# Recognising a helical surface on a Poribacteria CYTH domain

An exposed helix poses a mixed chemical problem: a partner must cover its hydrophobic side chains while leaving the polar groups between them either hydrated or hydrogen bonded. The target here, a CYTH domain-containing protein from a Poribacteria bacterium, presented such a site, with tryptophan and leucine lying among lysines, carboxylates and a histidine. The binder was a helical miniprotein of 66 residues. All structures and effects on binding described here were computed, not measured.

Target sequence: MKNLEVKAKCISLELTIQNLVKLGAKHEKKMYQIDTYFNVPEGRLKLREEGLDFASLIYYHRCDTAESCYSDYHICQIHDLDSFKLILSNALGKKVTVEKTRDLWWFGNTRVHLDHVSGLGDFIELETVLRNQTKKSAWLEHNHVKDTLKIVEETLVPVSYSDLLV

Starting binder: QTALERALRELEEMEEEIRRRGYDTPGVLAMYEAMRRELEEAGGEDFTDEDAEALIERYLRRYPAQ

A model of the two together, with the target as the first chain:
């Protein structure tokens, strides 16, 4: 899964939600996520737990820049979380665990994540899906959402949450 | 048709699409005006389609730069 994405600090969740409503975005769901990151020589590898019922293994690359950048995700649903955690922890070592509440909204092909990240605070992440559209079309939508949500340069975050937690 | 002429036409088409979709906020329109101005200043016989594409993408990545 390939995306055009940007991450920013969220100054006001209330104002951001008001702007999402103005944008015409649809609320989908709120999720609790526990992401366990493992040491890998390239990219980022994590196990994601979402509540009691869902776990996935995620391998991804992103440019670590403040500007919007392309990302590439490979996601596999897993059914034996305890075994996967044990195996990967022993084989690779754990880097860090990131816990967050994620509030998911959609505008067109853009996911808008409102995240409360334990130990870090509140964030906005935009992920404009590239499947079934041109890069130009994705940029038009992506920048419209950035503008409507008032995402500005000084709030941009150039790294993953895992890097912010050292 | 020159690379500059092709790039300016592409920008016009992109601007028409943002207006059609209702994405034509003041900030986005200002970006398009700045992008058009830089294209016109950079254009010349040595200006390539690759130069134009790189310029356009740089503006899209940096939005909102101001």
């Amino acid at each position: 899964m390939k995306n055009l994405e940007v991450k920013a600090k969220c100054i006001s969740l209330e104002l951001t939600i008001q702007n999402l409503v103005k944008l015409g975005a649809k609320h989908e769901k709120k999720m609790y996520q526990i992401d366990t990151y493992f040491n890998v020589p390239e990219g980022r590898l994590k196990l994601r737990e979402e509540g009691l019922d869902f776990a996935s293994l995620i391998y991804y690359h992103r440019c670590d820049t403040a500007e919007s950048c392309y990302s590439d995700y490979h996601i596999c649903q897993i059914h034996d979380l305890d075994s996967f955690k044990l195996i990967l922890s022993n084989a690779l070592g754990k880097k860090v665990t990131v816990e967050k509440t994620r509030d998911l909204w959609w505008f067109g092909n853009t996911r808008v994540h409102l995240d409360h990240v334990s130990g870090l605070g509140d964030f906005i992440e935009l992920e404009t899906v590239l499947r079934n559209q041109t890069k130009k079309s994705a940029w038009l939508e992506h920048n419209h959402v950035k503008d409507t949500l008032k995402i500005v340069e000084e709030t941009l975050v150039p790294v993953s949450y895992s890097d912010l937690l050292v | 048709q020159t690379a500059l002429e092709r790039a300016l036409r592409e920008l016009e088409e992109m601007e028409e699409e943002i207006r059609r979709r209702g994405y034509d906020t003041p900030g986005v329109l200002a970006m398009y005006e700045a992008m058009r101005r830089e294209l016109e200043e950079a254009g010349g016989e040595d200006f390539t389609d690759e130069d134009a594409e790189a310029l356009i993408e740089r503006y899209l990545r940096r939005y909102p730069a101001q």

In the starting model, the binder's first helix lay against target Lys136 and Leu140, and the following loop reached His144 and Asp147. Its third helix and tail met target Trp139, Asn143 and Lys146. Each design was made from, and compared with, the best so far, called the template.

## Arg62Tyr and Tyr63Thr

Combining Arg62Tyr with Tyr63Thr gave a design that ranked far worse. In the binder's tail, Tyr63 had rested against target Asn143 and hydrogen bonded to Asp147, whereas Arg62 only grazed Glu67. The mutant could not be placed reliably. Loss of the long phenolic side chain at position 63 was a plausible cause, but the mutations were not separated.

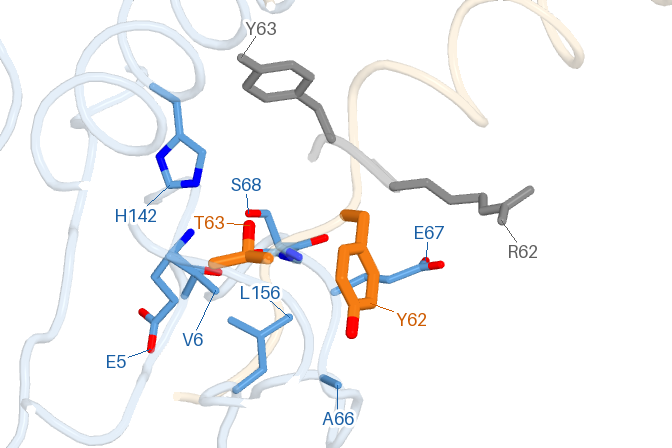
Arg62Tyr and Tyr63Thr are overlaid on the template's pose, with old side chains gray, new ones orange and target residues, including Glu67, Ser68 and Leu156, blue. These views use one predicted model apiece and draw its polar contacts as dashes; the text counts only contacts that most of the models share.

## Met14Ile

Met14Ile weakened the modelled interaction. The methionine, in the first helix, had only brushed target Lys136 and Leu140, and no dependable binding mode emerged with isoleucine. Such light contacts explained little, although a β-branched residue may have fitted the helix less well.

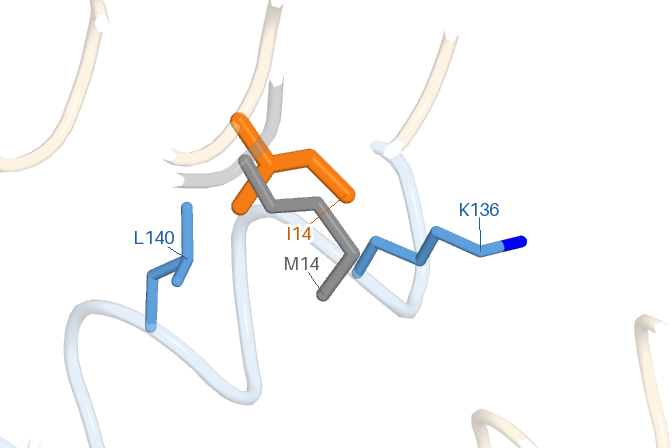
Met14Ile is shown beside target Lys136 and Leu140.

## Glu17Trp

The Glu17Trp design was predicted to bind far more weakly. Glu17, also in the first helix, had leaned on target Leu140. An indole might seem a natural partner for leucine, but the mutant's placement was uncertain, perhaps because the ring was too bulky for the space.

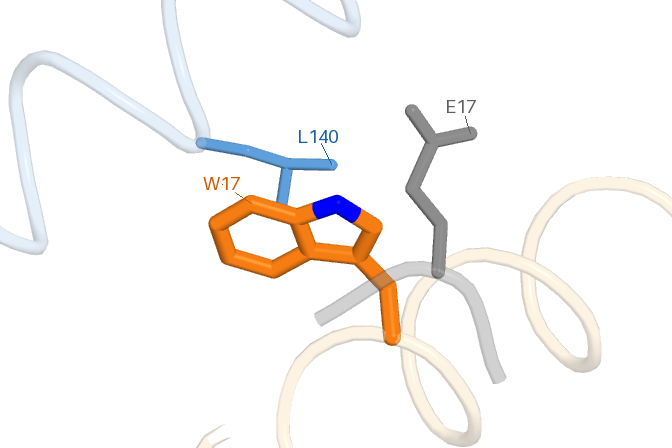
Glu17Trp is shown with target Leu140.

## Thr25Tyr and Arg62Lys

With Thr25Tyr and Arg62Lys, the design ranked worse. The binder's loop residue Thr25 had hydrogen bonded to target Asp147, while Arg62 was peripheral. No trustworthy complex was obtained. Tyrosine carries its hydroxyl much farther from the backbone and may have overshot the carboxylate, though the lysine could also have contributed.

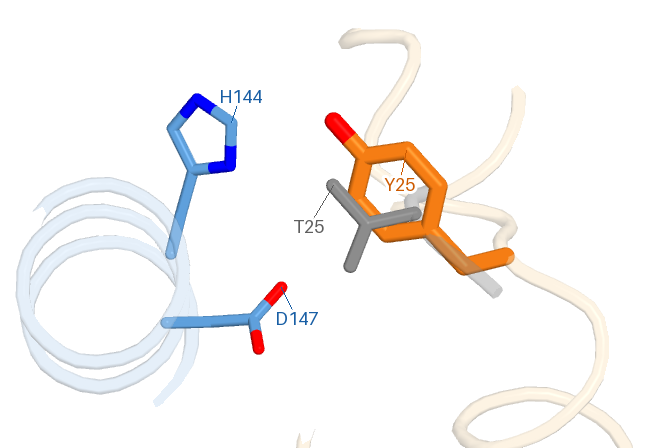
Thr25Tyr appears next to target His144 and Asp147.

## Arg61Met and Tyr63Arg

Arg61Met together with Tyr63Arg made the modelled interaction much weaker. Arg61, in the third helix, had hydrogen bonded to the backbone of target Ser68 and lain against Tyr70 and Trp139. Methionine cannot donate that bond, and arginine in place of binder Tyr63 would bring positive charge near target Lys146. Either might have mattered, but the new contacts could not be established.

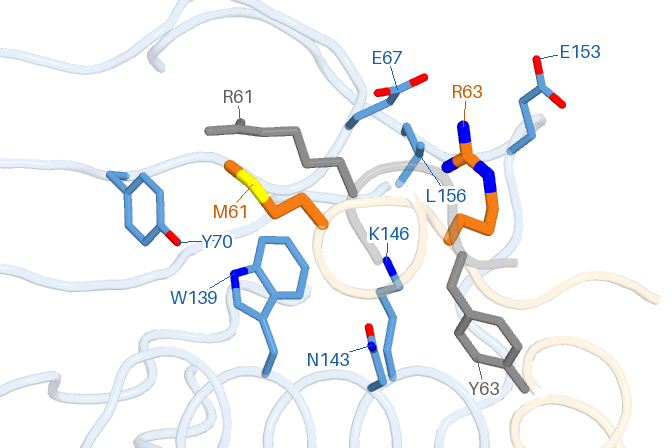
Arg61Met and Tyr63Arg are drawn with target residues including Tyr70, Trp139, Asn143 and Lys146.

## Leu60Ser and Arg62Tyr

The design carrying Leu60Ser and Arg62Tyr was expected to be a much weaker binder. Leu60, in the third helix, had covered target Trp139 and bonded through its backbone to Asn143, while Arg62 scarcely reached Glu67. The mutant had no well-defined orientation. A small polar serine probably left the indole exposed, although its effect was not isolated.

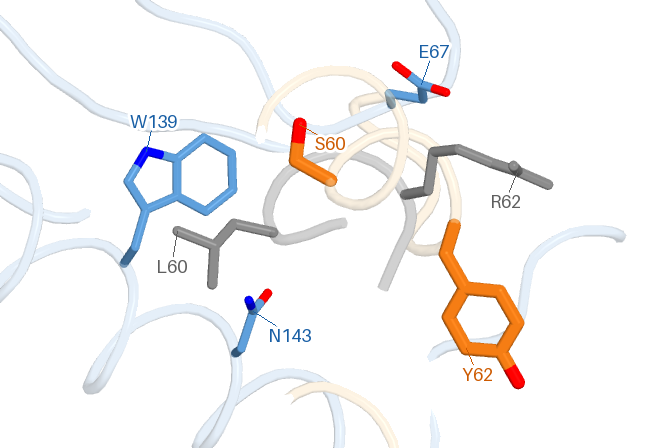
Leu60Ser and Arg62Tyr are superimposed on the template's pose near target Glu67, Trp139 and Asn143.

## Gly22Leu

Gly22Leu ranked far worse. The glycine had made only glancing contact with target His144, too little to explain why the mutant could not be positioned reliably. Glycines just beyond a helix often adopt backbone angles unfavorable to other residues, so leucine may have distorted the loop.

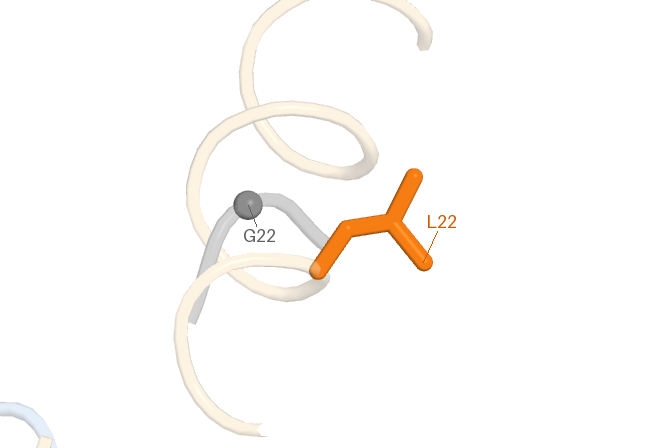
Gly22Leu is laid onto the template's pose, with no target residue near enough to draw.

## Arg61Glu

The charge reversal Arg61Glu was predicted to weaken binding. Glutamate could not replace arginine as a donor to the backbone of target Ser68, and its shorter chain presumably offered less to Tyr70 and Trp139. The mutant's own contacts remained uncertain.

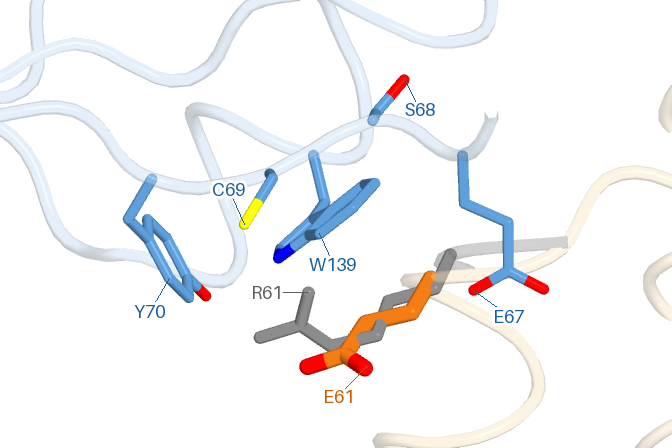
Arg61Glu is overlaid on the template's pose beside target Ser68, Tyr70 and Trp139.

## Tyr23Leu

Tyr23Leu greatly weakened the modelled interaction. From the binder's loop, the tyrosine had nestled among target Phe107, Leu140, Glu141 and His144, and leucine yielded no convincing arrangement. In this template, the broad ring seemed to help hold the loop on the target.

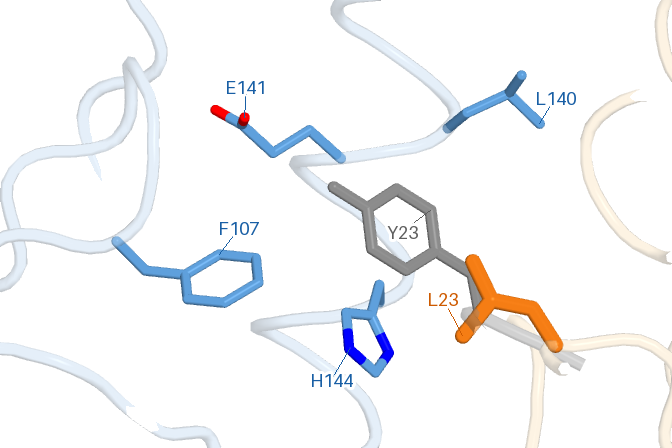
Tyr23Leu is shown among target Phe107, Leu140, Glu141 and His144.

## Tyr23His

The Tyr23His design ranked far worse. Histidine kept an aromatic ring, but a smaller and more polar one, probably less suited to target Phe107 and Leu140. Its binding geometry was unresolved.

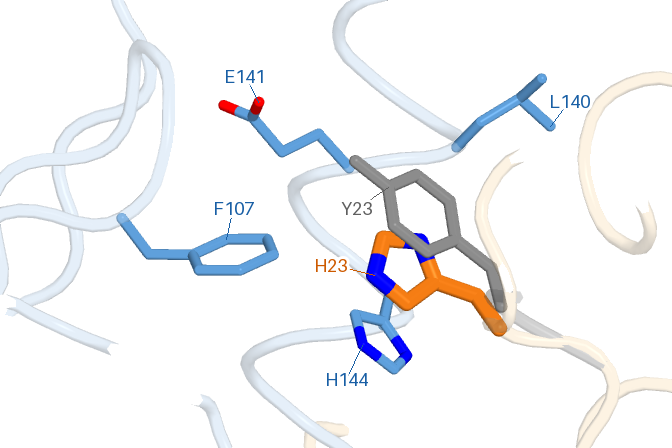
Tyr23His is superimposed on the template's pose with target Phe107, Leu140, Glu141 and His144.

## Met14Gly and Arg61Ile

Pairing Met14Gly with Arg61Ile was expected to give a far weaker binder. Glycine removed the light contact with target Lys136 and Leu140 and may have loosened the first helix, while isoleucine lacked a side-chain donor for Ser68. No reliable complex emerged, and the two effects could not be apportioned. The starting binder remained the template.

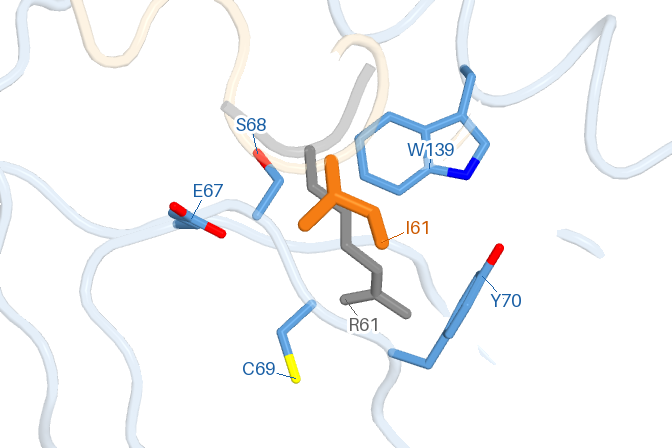
Arg61Ile appears with target residues including Ser68, Tyr70 and Trp139.

## Leu8Phe

Leu8Phe ranked better and became the template. Neither side chain at this first-helix position touched the target steadily, so the effect was probably indirect, perhaps through the binder's internal packing.

Elsewhere, binder Met14 settled against target Leu140, Glu17 gained a hydrogen bond to Ser137, and the Gly27 backbone bonded to Asp147. In exchange, binder Arg21 lost its salt bridge to target Glu141, and Glu57 and Arg61 lost their contacts with target Tyr70.

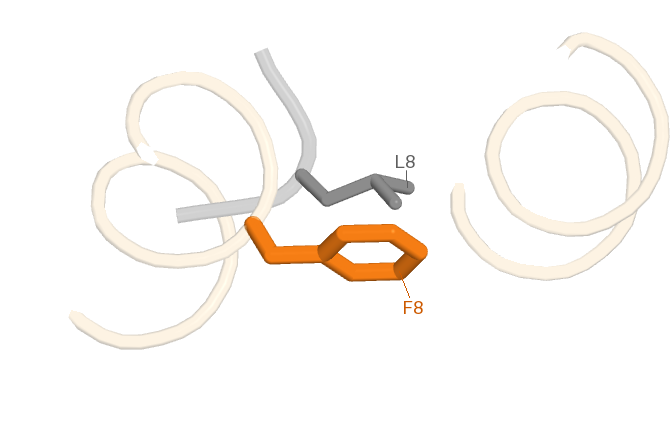
Leu8Phe is shown with no target residue close enough to be drawn.

## Thr25Ser and Leu60Phe

With Thr25Ser and Leu60Phe, the design was predicted to bind more tightly, and both mutations were carried forward. Ser25 kept the hydrogen bond to target Asp147 and added one to His144, possibly because losing the methyl group freed the hydroxyl. Phe60 preserved the contacts with target Trp139 and Asn143 and also reached Lys136. This design alone could not show which mutation mattered.

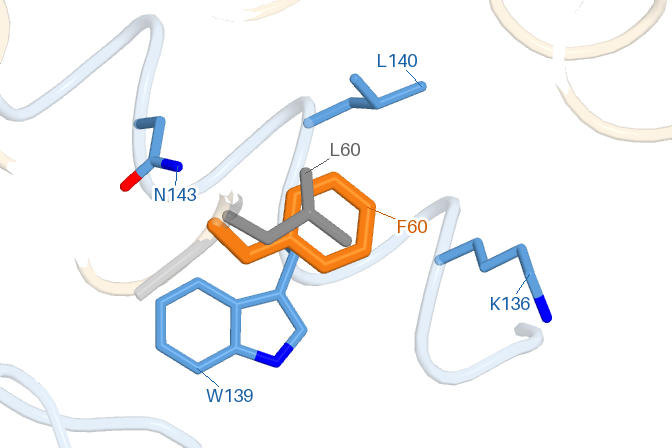
Leu60Phe is drawn against target Lys136, Trp139, Leu140 and Asn143.

## Tyr63Asp

Tyr63Asp made the modelled interaction far weaker. In this template, binder Tyr63 only skimmed target Lys146, and the mutant could not be placed with confidence, so contacts did not explain the size of the loss. A carboxylate may have been unwelcome near target Glu153 and the hydrophobic Val152 and Leu156.

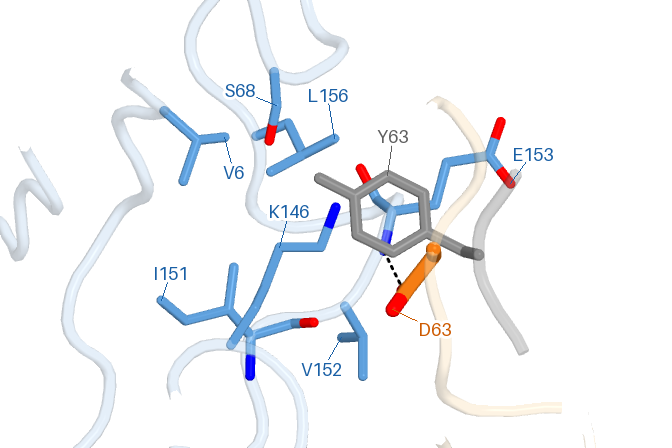
Tyr63Asp is shown near target Lys146, Val152, Glu153 and Leu156.

## Met31His and Gln66Tyr

The combination of Met31His and Gln66Tyr ranked far worse. Met31, in the second helix, had lightly touched target Leu140 and Asn143. Histidine made no lasting contact, nor did either residue at the binder's terminal position 66, and binder Glu13 even gained a salt bridge to target Lys136. The contacts left the result unexplained, though histidine may have disturbed the binder's own packing.

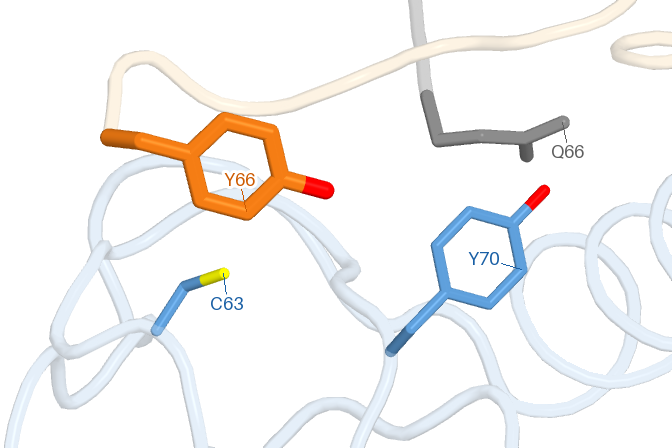
Gln66Tyr is shown near target Cys63 and Tyr70, with the old binder laid onto the new pose.

## Phe60Leu

The reversion Phe60Leu ranked about the same, and the template kept phenylalanine. Leucine gave up target Lys136 but retained Trp139 and Asn143, while binder Ser25 gained a backbone hydrogen bond to His144. Either hydrophobic residue apparently sufficed, which suggested that Thr25Ser had supplied most of the earlier gain.

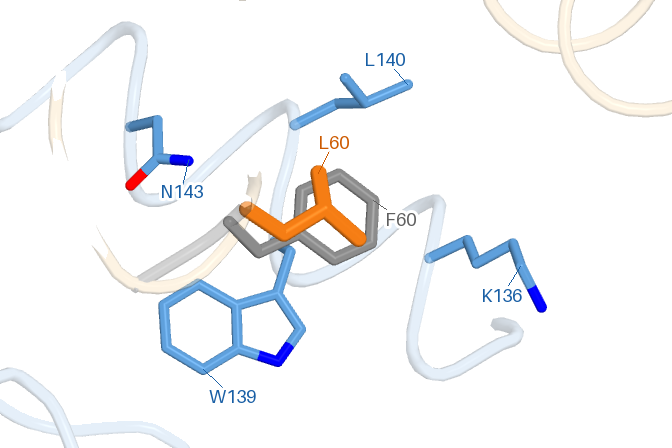
Phe60Leu appears beside target Lys136, Trp139, Leu140 and Asn143.

## Ser25Ala and Phe60Ser

Ser25Ala with Phe60Ser was predicted to bind much more weakly. Ala25 still touched target Asp147 but lost the hydrogen bonds to it and to His144. Ser60 still met target Trp139 but no longer Lys136 or Asn143. Binder Met14 and Arg61 also let go of target Lys136 and Ser68, respectively, although Arg21 gained a bond to Ser137. Both the missing hydroxyl and the reduced hydrophobic surface could have contributed.

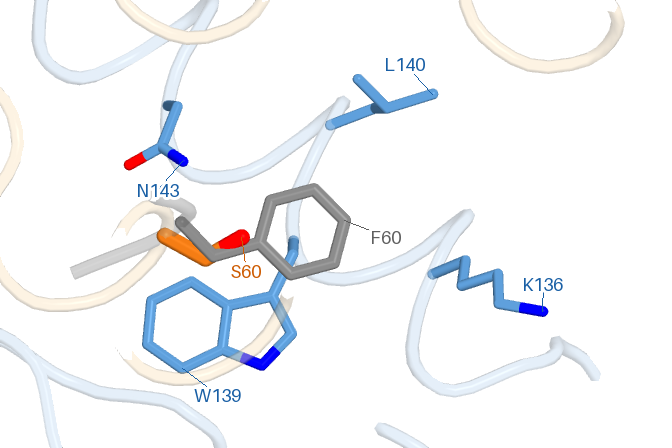
Phe60Ser is shown with target Lys136, Trp139, Leu140 and Asn143.

## Tyr63Val

The Tyr63Val design was expected to be a far weaker binder. Where tyrosine had grazed target Lys146, valine lay against Val152 and Leu156, but the binder shifted and its Glu10 lost the salt bridge to target Lys136. The shorter side chain may have reached this hydrophobic patch only at the expense of the overall fit.

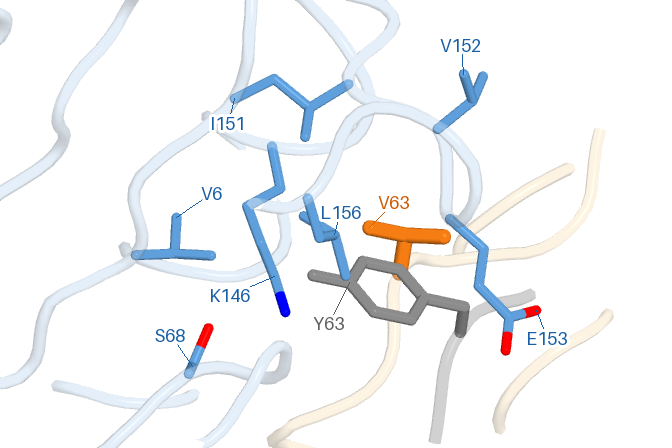
Tyr63Val is drawn with target Lys146, Val152, Glu153 and Leu156.

## Tyr23Leu on the later template

Tyr23Leu now strengthened the modelled interaction and was retained. Leucine kept the contacts with target Phe107, Leu140, Glu141 and His144, giving up tyrosine's hydrogen bond to Glu141. Binder Arg21 regained its salt bridge to that carboxylate, and Ser25 nestled against target His144 with an added backbone hydrogen bond.

The same mutation had ranked far worse in the starting binder. With Phe8, Ser25 and Phe60 present, the loop was perhaps held securely enough for a smaller side chain to allow a closer fit.

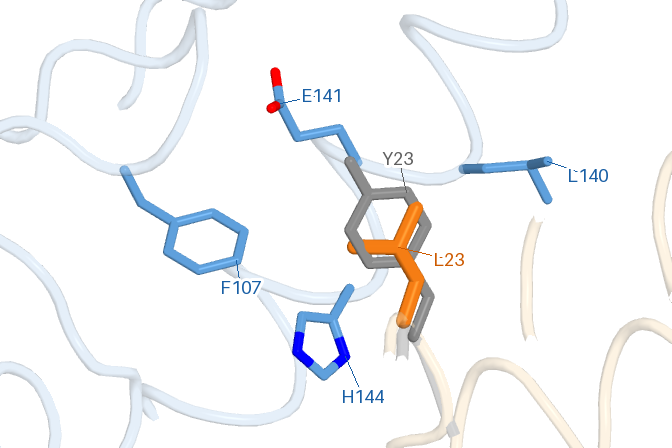
Tyr23Leu is shown amid target Phe107, Leu140, Glu141 and His144.

## The resulting binder and the preferences of the site

The best design combined Leu8Phe, Tyr23Leu, Thr25Ser and Leu60Phe. It ranked far better than the starting binder, and its interface was predicted with confidence.

Final binder: QTALERAFRELEEMEEEIRRRGLDSPGVLAMYEAMRRELEEAGGEDFTDEDAEALIERYFRRYPAQ

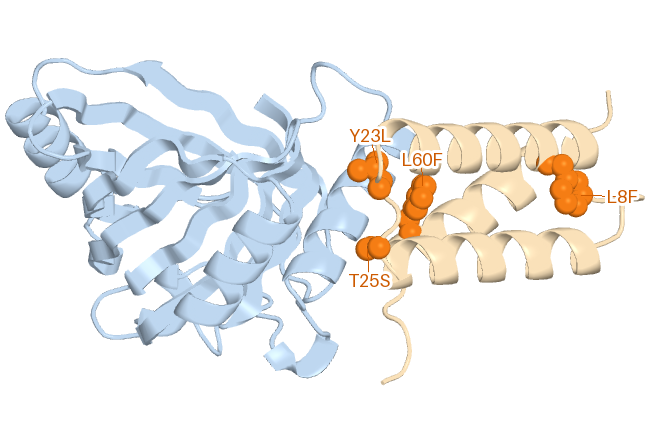
The whole final complex is shown with the target pale blue, the binder pale orange and the mutated side chains as orange spheres.

The predictions favored hydrophobic cover bordered by polar bonds. Binder Met14, Ile18 and Leu23 gathered around target Leu140, and a large nonpolar residue at position 60, leucine or phenylalanine, covered Trp139. A small hydroxyl side chain at position 25 suited target His144 and Asp147. Binder Glu10 and Arg21 paired with target Lys136 and Glu141, while Glu17 and Arg61 hydrogen bonded to Ser137 and the Ser68 backbone. Tyrosine was preferred at position 63, where it finally bonded to target Lys146 and lay against Val152, Glu153 and Leu156.

The predictions disfavored tryptophan at binder position 17, isoleucine at 14, leucine at 22, histidine at 23, and every design that replaced Arg61 or Tyr63 or put serine at 60. They also favored support from outside the interface, as with Phe8, and preferred leucine at 23 only once the other retained mutations were in place.